Computed variants of a nanobody against the competence protein TfoX

The target was the competence protein TfoX from Bacilli, in a sequence that may represent one domain of the full protein. TfoX proteins are best known as regulators of natural competence, the ability of bacteria to take up DNA. The binder was a nanobody of 125 residues, numbered sequentially along the chain shown. All structures and all effects on binding reported here were computed by a prediction model; none was measured in a laboratory.

Target sequence: MKISDMKNLGAINEEKLNSVGIKSAEELQSIGTEKAYLLVKDLVDDEACLHFLYALEGAIQDIPKKDLTDQQRTELRKLYQRAK

Starting binder sequence: QVQLQESGGGTVQPGGSLKLSCSAAPESTISNHYMGWFRQAPGQEREFVAGISATGRLAYYADSVKGRFTISRDNAMNAVYLQMNSVKAEDTAVYYCAAPVLALGVTSPESYAYWGQGTQVTVSS

Predicted structure:
């Protein structure tokens, strides 16, 4: 399955993820939200934002990012702050 | 908190089939959670078997079970399943279902926050 076939992730996100070696939904599941975010931030887009973290987690969970739980959002905010 | 309980374990002959279930308590909705199946044989570390996204649309399998096992879910029943076909002696283990808070690496047991108690699968002649 292509990255752009996942929820929350379009062609631009797919291009960024592909450029760091994440080319499929299977690969994104294996590497996980945190490592995918850090690879893109470190190698492609230093301004990667919290919304990108929400999009990645929602994509792996296969839910719209707006439907993430409060607990999930809290943990993603902690991850975002640690990565700054 | 998510409380998980596996069932469906037992003895099966090589080449046979068995279906495992993982249920959450009614107060513990799993429909928003990526879910994983892991297994542990005596003297071994816990090993990833299969994972499934919250909606069931995305599935991921360890190479050792790909083509033989199928993960599925029924969110109305608050349950996840592992259909085990063409089983081998190497599949003998205690099988656990698990849920993470975040999908930080779906094959890594360390990424999972909630675990069931496990169900024994024994493959023997």
């Amino acid at each position: 399955m292509k990255i752009s076939d996942m929820k929350n992730l379009g062609a631009i996100n797919e291009e960024k993820l592909n450029s760091v070696g994440i080319k499929s939904a299977e690969e994104l599941q294996s590497i996980g939200t945190e490592k995918a975010y850090l690879l893109v931030k470190d190698l492609v887009d230093d301004e990667a934002c919290l919304h990108f973290l929400y999009a990645l987690e929602g994509a792996i969970q296969d839910i719209p990012k707006k439907d993430l739980t409060d607990q999930q959002r809290t943990e993603l905010r902690k991850l975002y702050q640690r990565a700054k | 908190q998510v409380q998980l309980q596996e069932s469906g374990g037992g003895t099966v002959q090589p080449g046979g089939s068995l279906k495992l279930s993982c249920s959450a308590a009614p107060e513990s909705t799993i429909s928003n959670h990526y879910m994983g199946w892991f297994r542990q044989a005596p003297g071994q570390e816990r090993e990833f078997v299969a994972g499934i996204s919250a909606t069931g649309r995305l599935a991921y399998y360890a190479d050792s079970v790909k083509g033989r096992f199928t993960i599925s879910r029924d969110n109305a029943m608050n349950a996840v399943y592992l259909q085990m076909n063409s089983v081998k002696a190497e599949d003998t283990a205690v099988y656990y279902c698990a849920a993470p808070v975040l999908a930080l690496g779906v094959t890594s047991p360390e990424s999972y926050a909630y675990w069931g108690q496990g169900t024994q699968v024994t493959v023997s002649s």

The site on the target was mostly helical. It combined a helical stretch around Glu26 to Glu34, a second around Glu57 to Gln61, and a third from Gln71 to Leu79, with Met1, Lys7 and Asp62 at one edge. In the starting model, Tyr34 in CDR1 of the binder met target Gln29, Ile60 and Gln61. CDR2 supplied Ala54, Thr55, Arg57, Leu58 and Tyr60 along the edge near Met1, Glu26 and Asp62. CDR3 laid Val101, Leu102, Ala103 and Val106 across all three helical stretches. Each variant below was built on the running best at that point.

The first variant combined tyrosine 60 to lysine in CDR2 with leucine 102 to isoleucine in CDR3. With both in place, the binder was predicted to bind the target better, and it became the running best. Tyr60 had rested against target Glu26 and Ser30, whereas Lys60 kept only a light contact with Ser30. Ile102 touched the same residues as Leu102 had: Glu57, Gln72, Glu75 and Leu76. Elsewhere, binder Ser53 gained a hydrogen bond to target Asp62, while Tyr34 moved from Gln29 and Ile60 toward Gln61. The contacts did not show which substitution mattered.

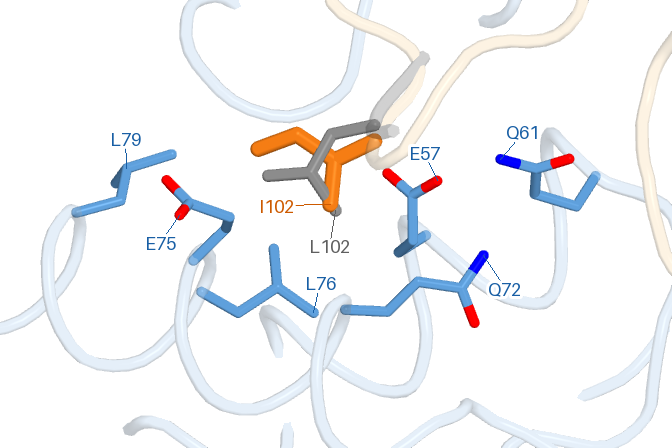
Close-up of leucine 102 to isoleucine, with the old side chain in gray, the new one in orange and target residues Glu57, Gln61, Gln72, Glu75, Leu76 and Leu79 in blue. These views use one predicted model apiece and draw its polar contacts as dashes; the text follows the consensus of the predictions, so the two can differ.

The next variant carried isoleucine 102 to serine, flagged as a large predicted loss of affinity; the running best was kept. Ile102 had lain against target Glu57, Gln72, Glu75 and Leu76, but the model found no reliable placement for Ser102. A likely reason is that serine is too small and polar to replace the greasy contact made there.

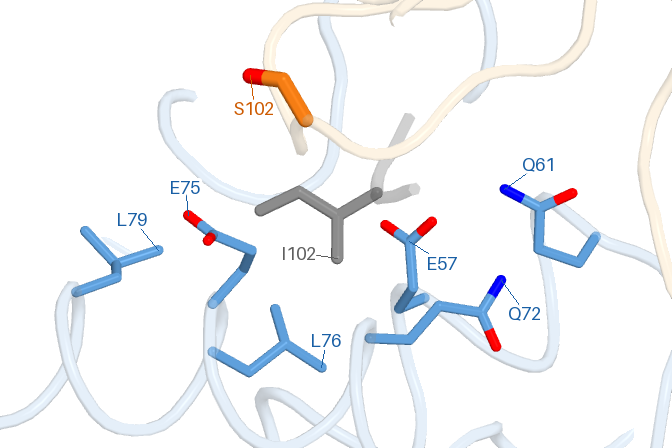
Close-up of isoleucine 102 to serine, with target residues Glu57, Gln61, Gln72, Glu75, Leu76 and Leu79.

Proline 100 to glutamate and leucine 104 to arginine, both in CDR3, were tested together. Predicted binding worsened greatly, and the pair was not carried forward. Glu100 made the same slight contact with target Gln61 as Pro100 had. Arg104 formed a salt bridge with target Glu34, where Leu104 had only brushed Ile31 through Glu34. Ser53 lost its contacts with Asp62. The new salt bridge evidently did not rescue the pair, and the contacts do not fully explain so large a loss.

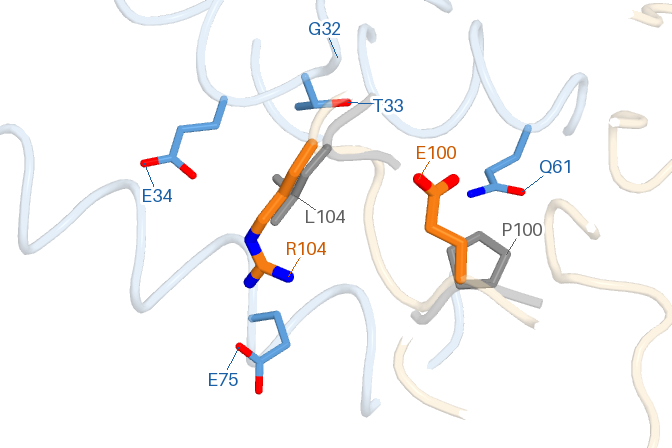
Close-up of leucine 104 to arginine and proline 100 to glutamate, with target residues Gly32, Thr33, Glu34, Gln61 and Glu75.

When arginine 57 to tryptophan in CDR2 and proline 100 to serine were introduced into the running best, predicted binding declined, and the running best stood. Arg57 had paired with target Asp62 in a salt bridge and hydrogen-bonded to the backbone of Asp5, despite the like charge of nearby Lys7. Trp57 instead lay against Met1, Asp5, Met6 and Ala25. Ser100 gained a hydrogen bond to Gln61. The loss of arginine's positive charge beside Asp62 may have contributed, though the two substitutions were not separated.

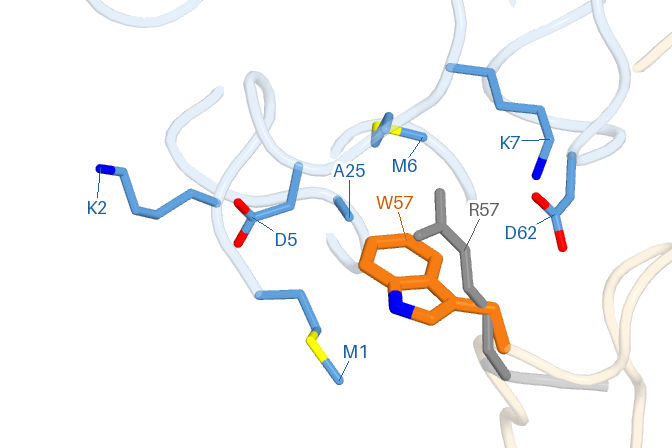
Close-up of arginine 57 to tryptophan, with target residues Met1, Lys2, Asp5, Met6, Lys7, Ala25 and Asp62.

The following variant made one substitution, isoleucine 102 to leucine. It was expected to grip the target more tightly than the running best did, and it replaced it. Leu102 touched the same four target residues as Ile102: Glu57, Gln72, Glu75 and Leu76. The only listed loss was a contact between binder Ala54 and target Asp62. Because the contact list at position 102 was unchanged, it does not explain the gain; the differently branched side chain may simply have fitted better.

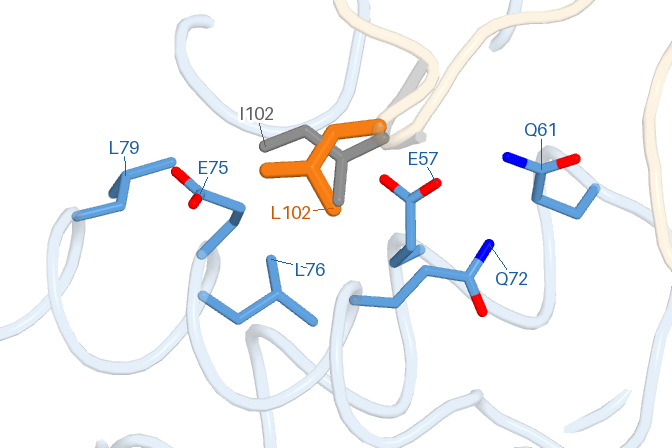
Close-up of isoleucine 102 to leucine, with target residues Glu57, Gln61, Gln72, Glu75, Leu76 and Leu79.

Glycine 105 to leucine, in CDR3, was modelled next. The binder was predicted to bind much worse, so the substitution was dropped. Gly105 had lain lightly along target Gln29 through Gly32, and Leu105 kept only a slight contact with Ser30. The neighboring Val106 lost both its backbone hydrogen bond and its side-chain contact with Gln29. The added bulk probably disturbed the close approach of the loop.

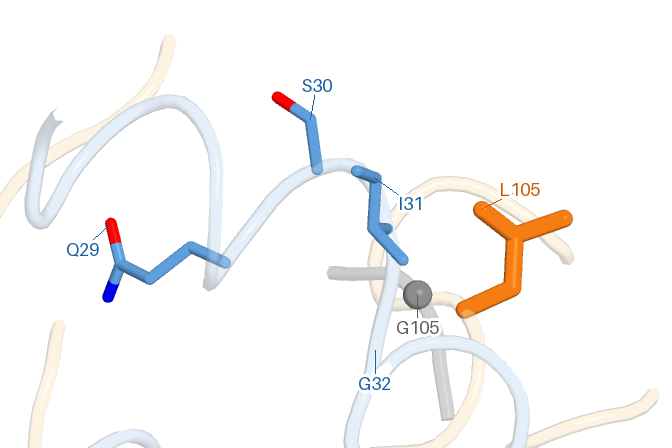
Close-up of glycine 105 to leucine, with target residues Gln29, Ser30, Ile31 and Gly32.

Alanine 54 to threonine in CDR2 and alanine 103 to aspartate in CDR3 were combined, and were flagged together as a large predicted loss of affinity. Neither was kept. Ala54 had shared a backbone hydrogen bond with target Gln61. Ala103 had hydrogen-bonded through its backbone to Thr33 and Glu57 while its side chain rested on Ile60. Neither new residue was placed with confidence. A negative charge at 103, close to Glu57 and the greasy Ile60, would be expected to fit poorly, but the pair was not split.

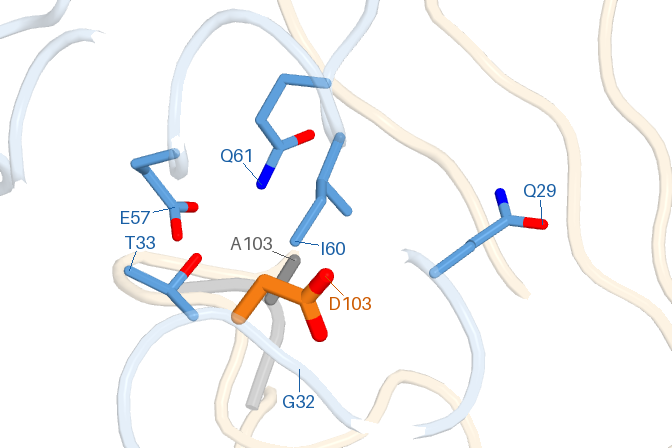
Close-up of alanine 103 to aspartate, with target residues Gln29, Gly32, Thr33, Glu57, Ile60 and Gln61.

Alanine 59 to threonine and lysine 60 to tyrosine, adjacent in CDR2, were made together. Predicted binding improved, and the variant became the running best. Ala59 had made no steady contact, while Thr59 lightly met target Glu26 and Gln29. Lys60 had grazed Ser30, and Tyr60 now lay against Glu26. Tyr34 regained its hydrogen bond to Gln29 and its contact with Ile60, although Ser53 lost Asp62. The broader tyrosine surface may have helped, but the gain belongs to the pair.

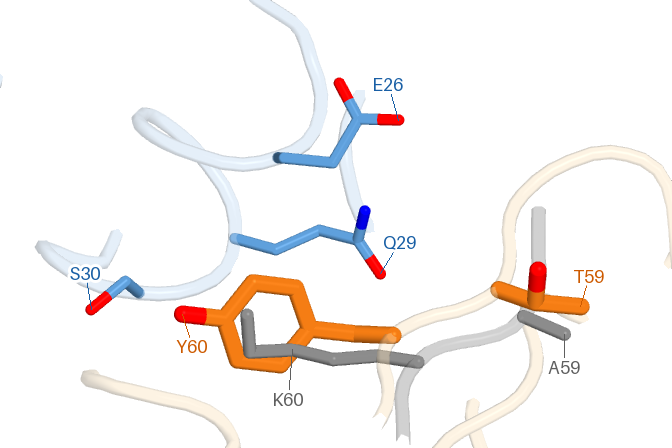
Close-up of lysine 60 to tyrosine and alanine 59 to threonine, with target residues Glu26, Gln29 and Ser30.

When tyrosine 34 to phenylalanine in CDR1 and tyrosine 114 to arginine in CDR3 were introduced, predicted binding to the target declined sharply, and both were set aside. Tyr34 had hydrogen-bonded to target Gln29, rested on Gln29 and Ile60, and met Gln61 through its backbone. Tyr114 had only skimmed Gln71. The model settled neither replacement. Phenylalanine lacks the hydroxyl group needed for the Gln29 hydrogen bond, which may account for part of the loss.

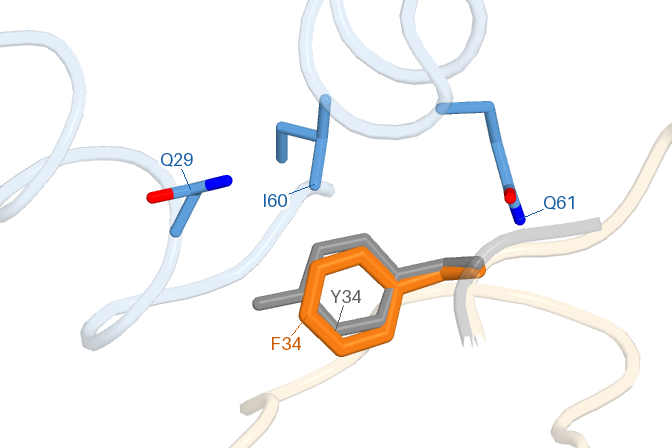
Close-up of tyrosine 34 to phenylalanine, with target residues Gln29, Ile60 and Gln61.

Alanine 54 to valine and threonine 59 to serine, both in CDR2, followed. The binder was expected to hold the target more loosely than the running best did, and the latter was retained. Val54 kept the backbone hydrogen bond with target Gln61 and added contacts with Gln61 and Ile63. Ser59 touched only Gln29, without the light contact Thr59 had made with Glu26. The small change at 59 and the added contacts at 54 leave the decline unexplained.

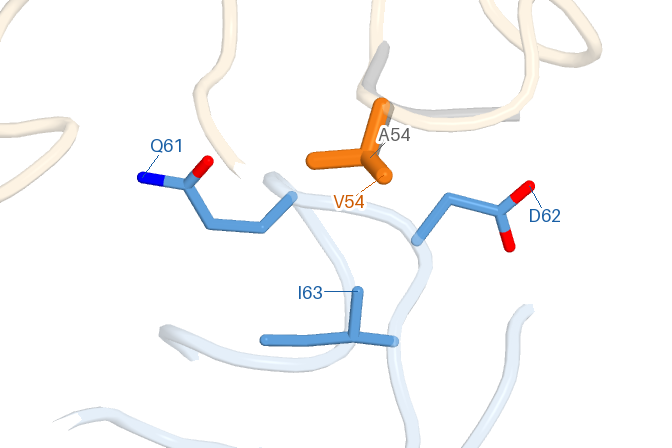
Close-up of alanine 54 to valine, with target residues Gln61, Asp62 and Ile63.

In the next variant, tyrosine 60 to leucine was paired with alanine 103 to serine. The model predicted much worse binding, and the running best was unchanged. Leu60 rested on target Glu26, Gln29 and Ser30, more residues than Tyr60 had touched. Ser103 added hydrogen bonds to Glu57 and Gln61, but its backbone kept fewer links to Thr33. The longer contact list did not predict the outcome, and the contacts do not explain it.

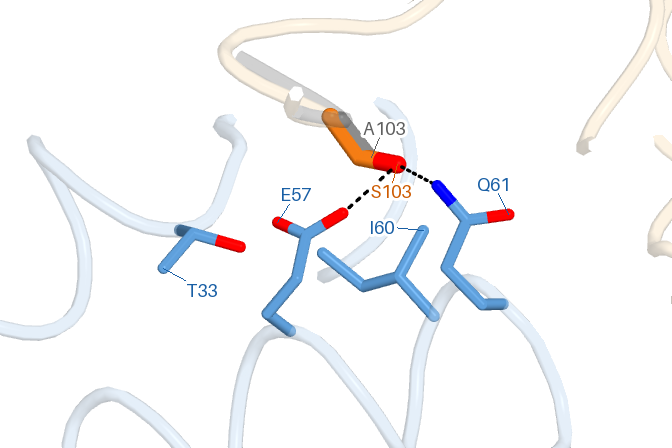
Close-up of alanine 103 to serine, with target residues Thr33, Glu57, Ile60 and Gln61.

Threonine 107 to aspartate and alanine 113 to aspartate, both in CDR3, were flagged as a predicted gain in affinity, and the variant became the running best. Thr107 had made no steady contact, whereas Asp107 hydrogen-bonded to target Ser30 and rested against it. Position 113 had no steady contact before or after. The new polar contact with Ser30 is the likelier source of the gain, although the two were not tested apart.

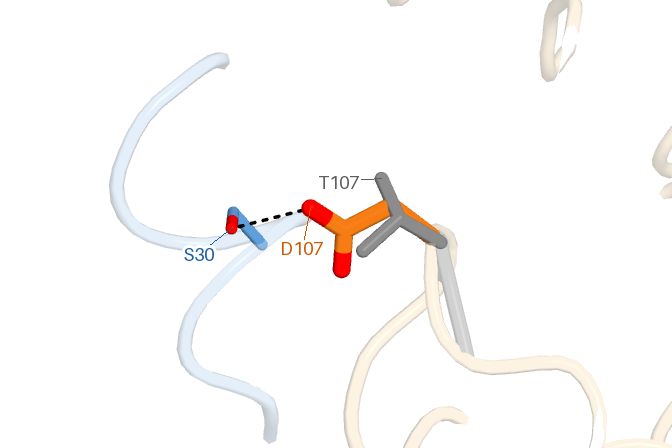
Close-up of threonine 107 to aspartate, with target residue Ser30.

Glycine 105 to arginine was then tried alone. Predicted binding worsened greatly, and glycine was retained. Arg105 only grazed target Ser30, Ile31 and Gly32. Tyr60 gained a hydrogen bond to Ser30, but Ala103 lost a backbone hydrogen bond to Thr33 and Asp107 lost some of its contact with Ser30. The size of arginine was probably the problem, at a position where the loop runs close to the target.

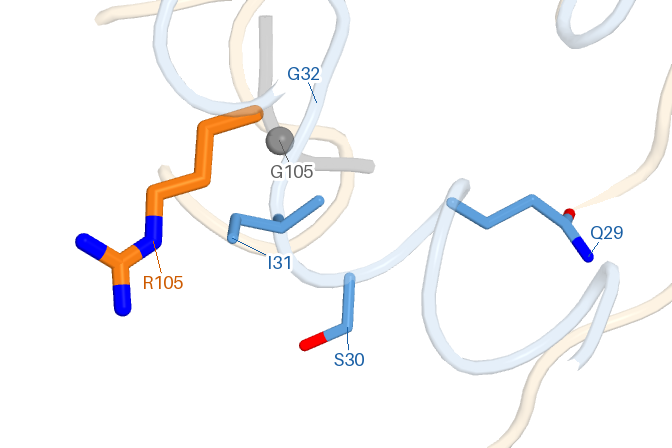
Close-up of glycine 105 to arginine, with target residues Gln29, Ser30, Ile31 and Gly32.

When threonine 55 to glutamate was introduced into CDR2, predicted binding held about steady, and the running best was not replaced. Thr55 had hydrogen-bonded to target Asp62. Glu55 formed a salt bridge with Lys7 but brought its negative charge close to that of Asp62. Attraction and repulsion may roughly have cancelled.

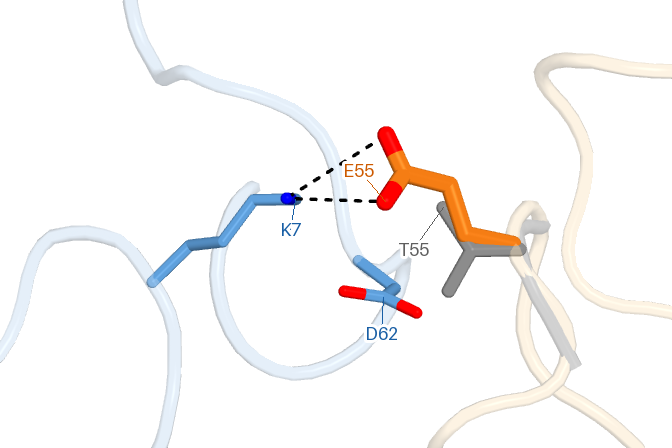
Close-up of threonine 55 to glutamate, with target residues Lys7 and Asp62.

Valine 101 to threonine and leucine 104 to histidine were combined in CDR3. The binder was expected to grip the target far more loosely, and the pair was rejected. Thr101 kept its backbone hydrogen bond to target Gln72 and its contact with Gln71, but lost side-chain contact with Gln72. His104 hydrogen-bonded to the backbone of Glu34 and rested against that residue. Exchanging two greasy side chains for more polar ones may have cost more than the new hydrogen bond returned.

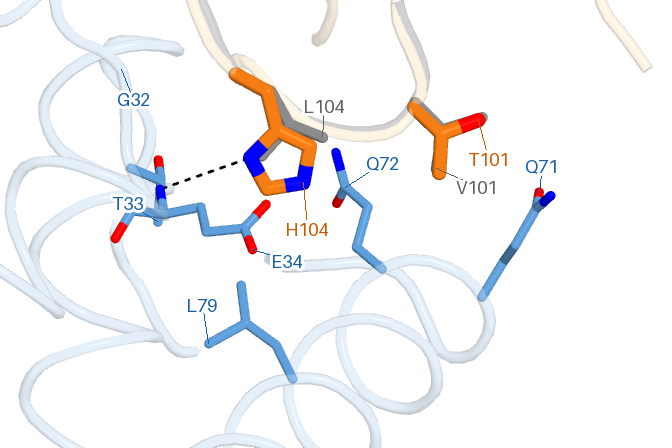
Close-up of valine 101 to threonine and leucine 104 to histidine, with target residues Gly32, Thr33, Glu34, Gln71, Gln72 and Leu79.

Proline 100 to phenylalanine and alanine 103 to isoleucine were modelled together, and the binder was predicted to bind much worse; neither was adopted. Phe100 made only the slight contact with target Gln61 that Pro100 had made. Ile103 kept a backbone hydrogen bond with Thr33 but lost the one to Glu57 and the contact with Ile60. Isoleucine was perhaps too large for the space alanine had occupied.

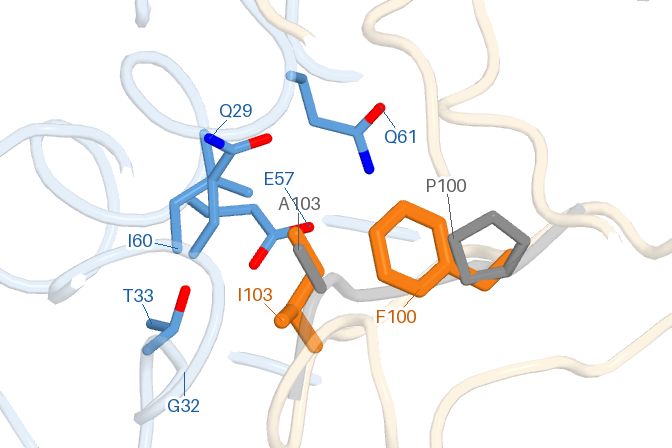
Close-up of alanine 103 to isoleucine and proline 100 to phenylalanine, with target residues Gln29, Gly32, Thr33, Glu57, Ile60 and Gln61.

Serine 53 to lysine and tyrosine 60 to aspartate, both in CDR2, were flagged as a large predicted loss of affinity, leaving the running best in place. Ser53 had lightly met target Ile60, Gln61 and Asp62, and Tyr60 had rested on Glu26 and Ser30. Neither new side chain found a dependable position. Aspartate at 60 would place a negative charge near that of Glu26, a plausible part of the loss.

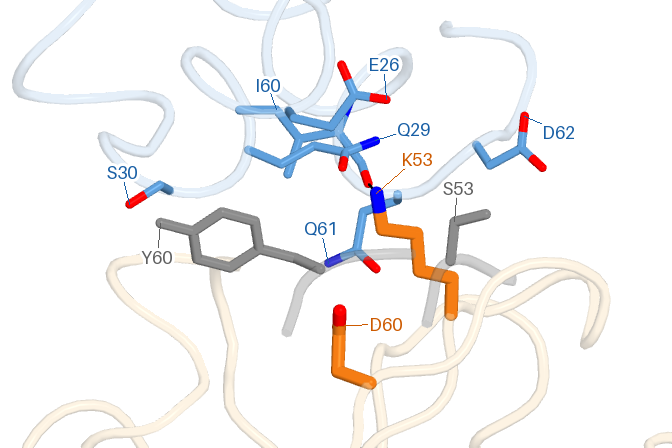
Close-up of serine 53 to lysine and tyrosine 60 to aspartate, with target residues Glu26, Gln29, Ser30, Ile60, Gln61 and Asp62.

Leucine 104 to proline was tested alone. Predicted binding worsened greatly, and leucine was kept. Leu104 had made light contacts with target Ile31 through Glu34 and with Leu79, while Pro104 had no trustworthy placement. Proline restricts the backbone, which may have prevented the loop from keeping its shape.

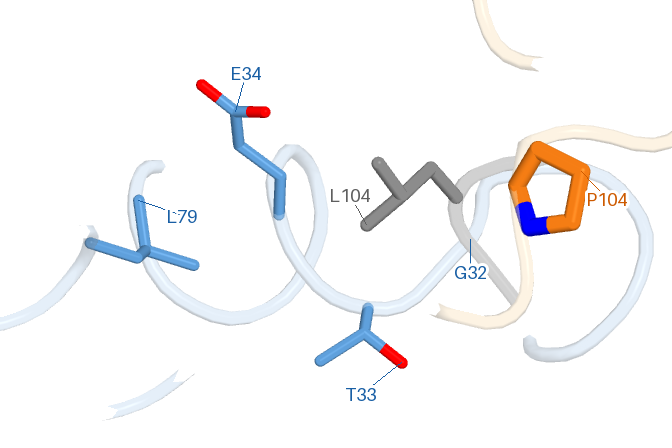
Close-up of leucine 104 to proline, with target residues Gly32, Thr33, Glu34 and Leu79.

When proline 100 to asparagine and aspartate 107 to proline were introduced together, predicted binding declined, and the running best was retained. Asn100 lost the slight contact with target Gln61. Pro107 still touched Ser30 but could not replace the hydrogen bond made by aspartate's side chain. Ala54 also lost its backbone hydrogen bond with Gln61. The lost polar contacts fit the decline, though they cannot be assigned to one substitution.

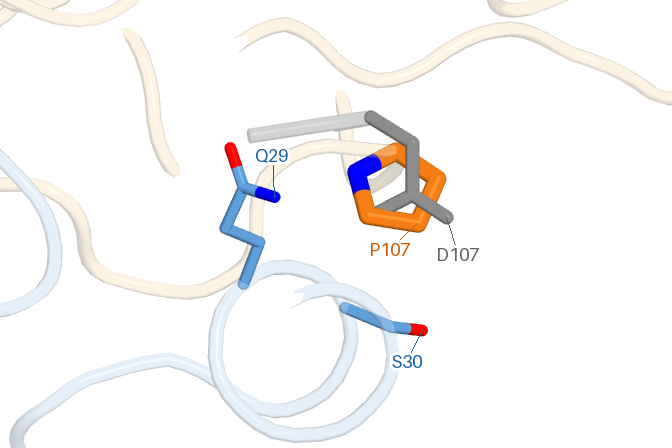
Close-up of aspartate 107 to proline, with target residues Gln29 and Ser30.

The overall best was therefore the variant that introduced Asp107 and Asp113. It differed from the starting binder by alanine 59 to threonine, threonine 107 to aspartate and alanine 113 to aspartate, since positions 60 and 102 had returned to their original tyrosine and leucine. It was predicted to bind far better than the starting binder.

Final binder sequence: QVQLQESGGGTVQPGGSLKLSCSAAPESTISNHYMGWFRQAPGQEREFVAGISATGRLTYYADSVKGRFTISRDNAMNAVYLQMNSVKAEDTAVYYCAAPVLALGVDSPESYDYWGQGTQVTVSS

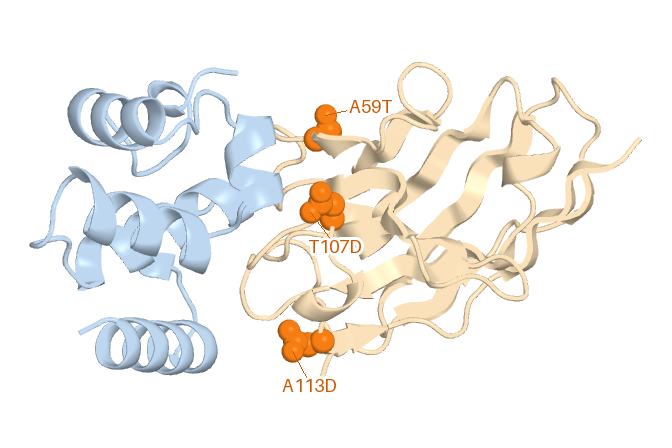
The whole final complex, with the target in pale blue, the binder in pale orange, and the side chains that differ from the start shown as orange spheres.

Taken together, the predictions favor a binder that presents a compact, largely greasy CDR3 to this site, with polar groups at its edges. The clearest evidence came from substitutions tested alone. Position 102 favored leucine over isoleucine, and serine was strongly disfavored, against Glu57, Gln72, Glu75 and Leu76. Position 105 favored glycine, since both leucine and arginine were costly. Position 104 did not accept proline, and arginine and histidine also appeared only in losing pairs. Position 55 tolerated either threonine or glutamate.

Other lessons are less certain because substitutions came together. Small alanine appears best at 103, where serine, aspartate and isoleucine all accompanied large losses, and alanine is also the safer choice at 54. Tyrosine at 34 can reach Gln29 and Ile60, and arginine at 57 can pair with Asp62. At 60, tyrosine and lysine each appeared in an improving pair, whereas leucine and aspartate did not. Aspartate at 107 is favored for its hydrogen bond to Ser30. The predictions advise against bulk where CDR3 runs close to the target, against polar replacements for its greasy contacts, and against assuming that an added hydrogen bond or salt bridge will improve the whole interface.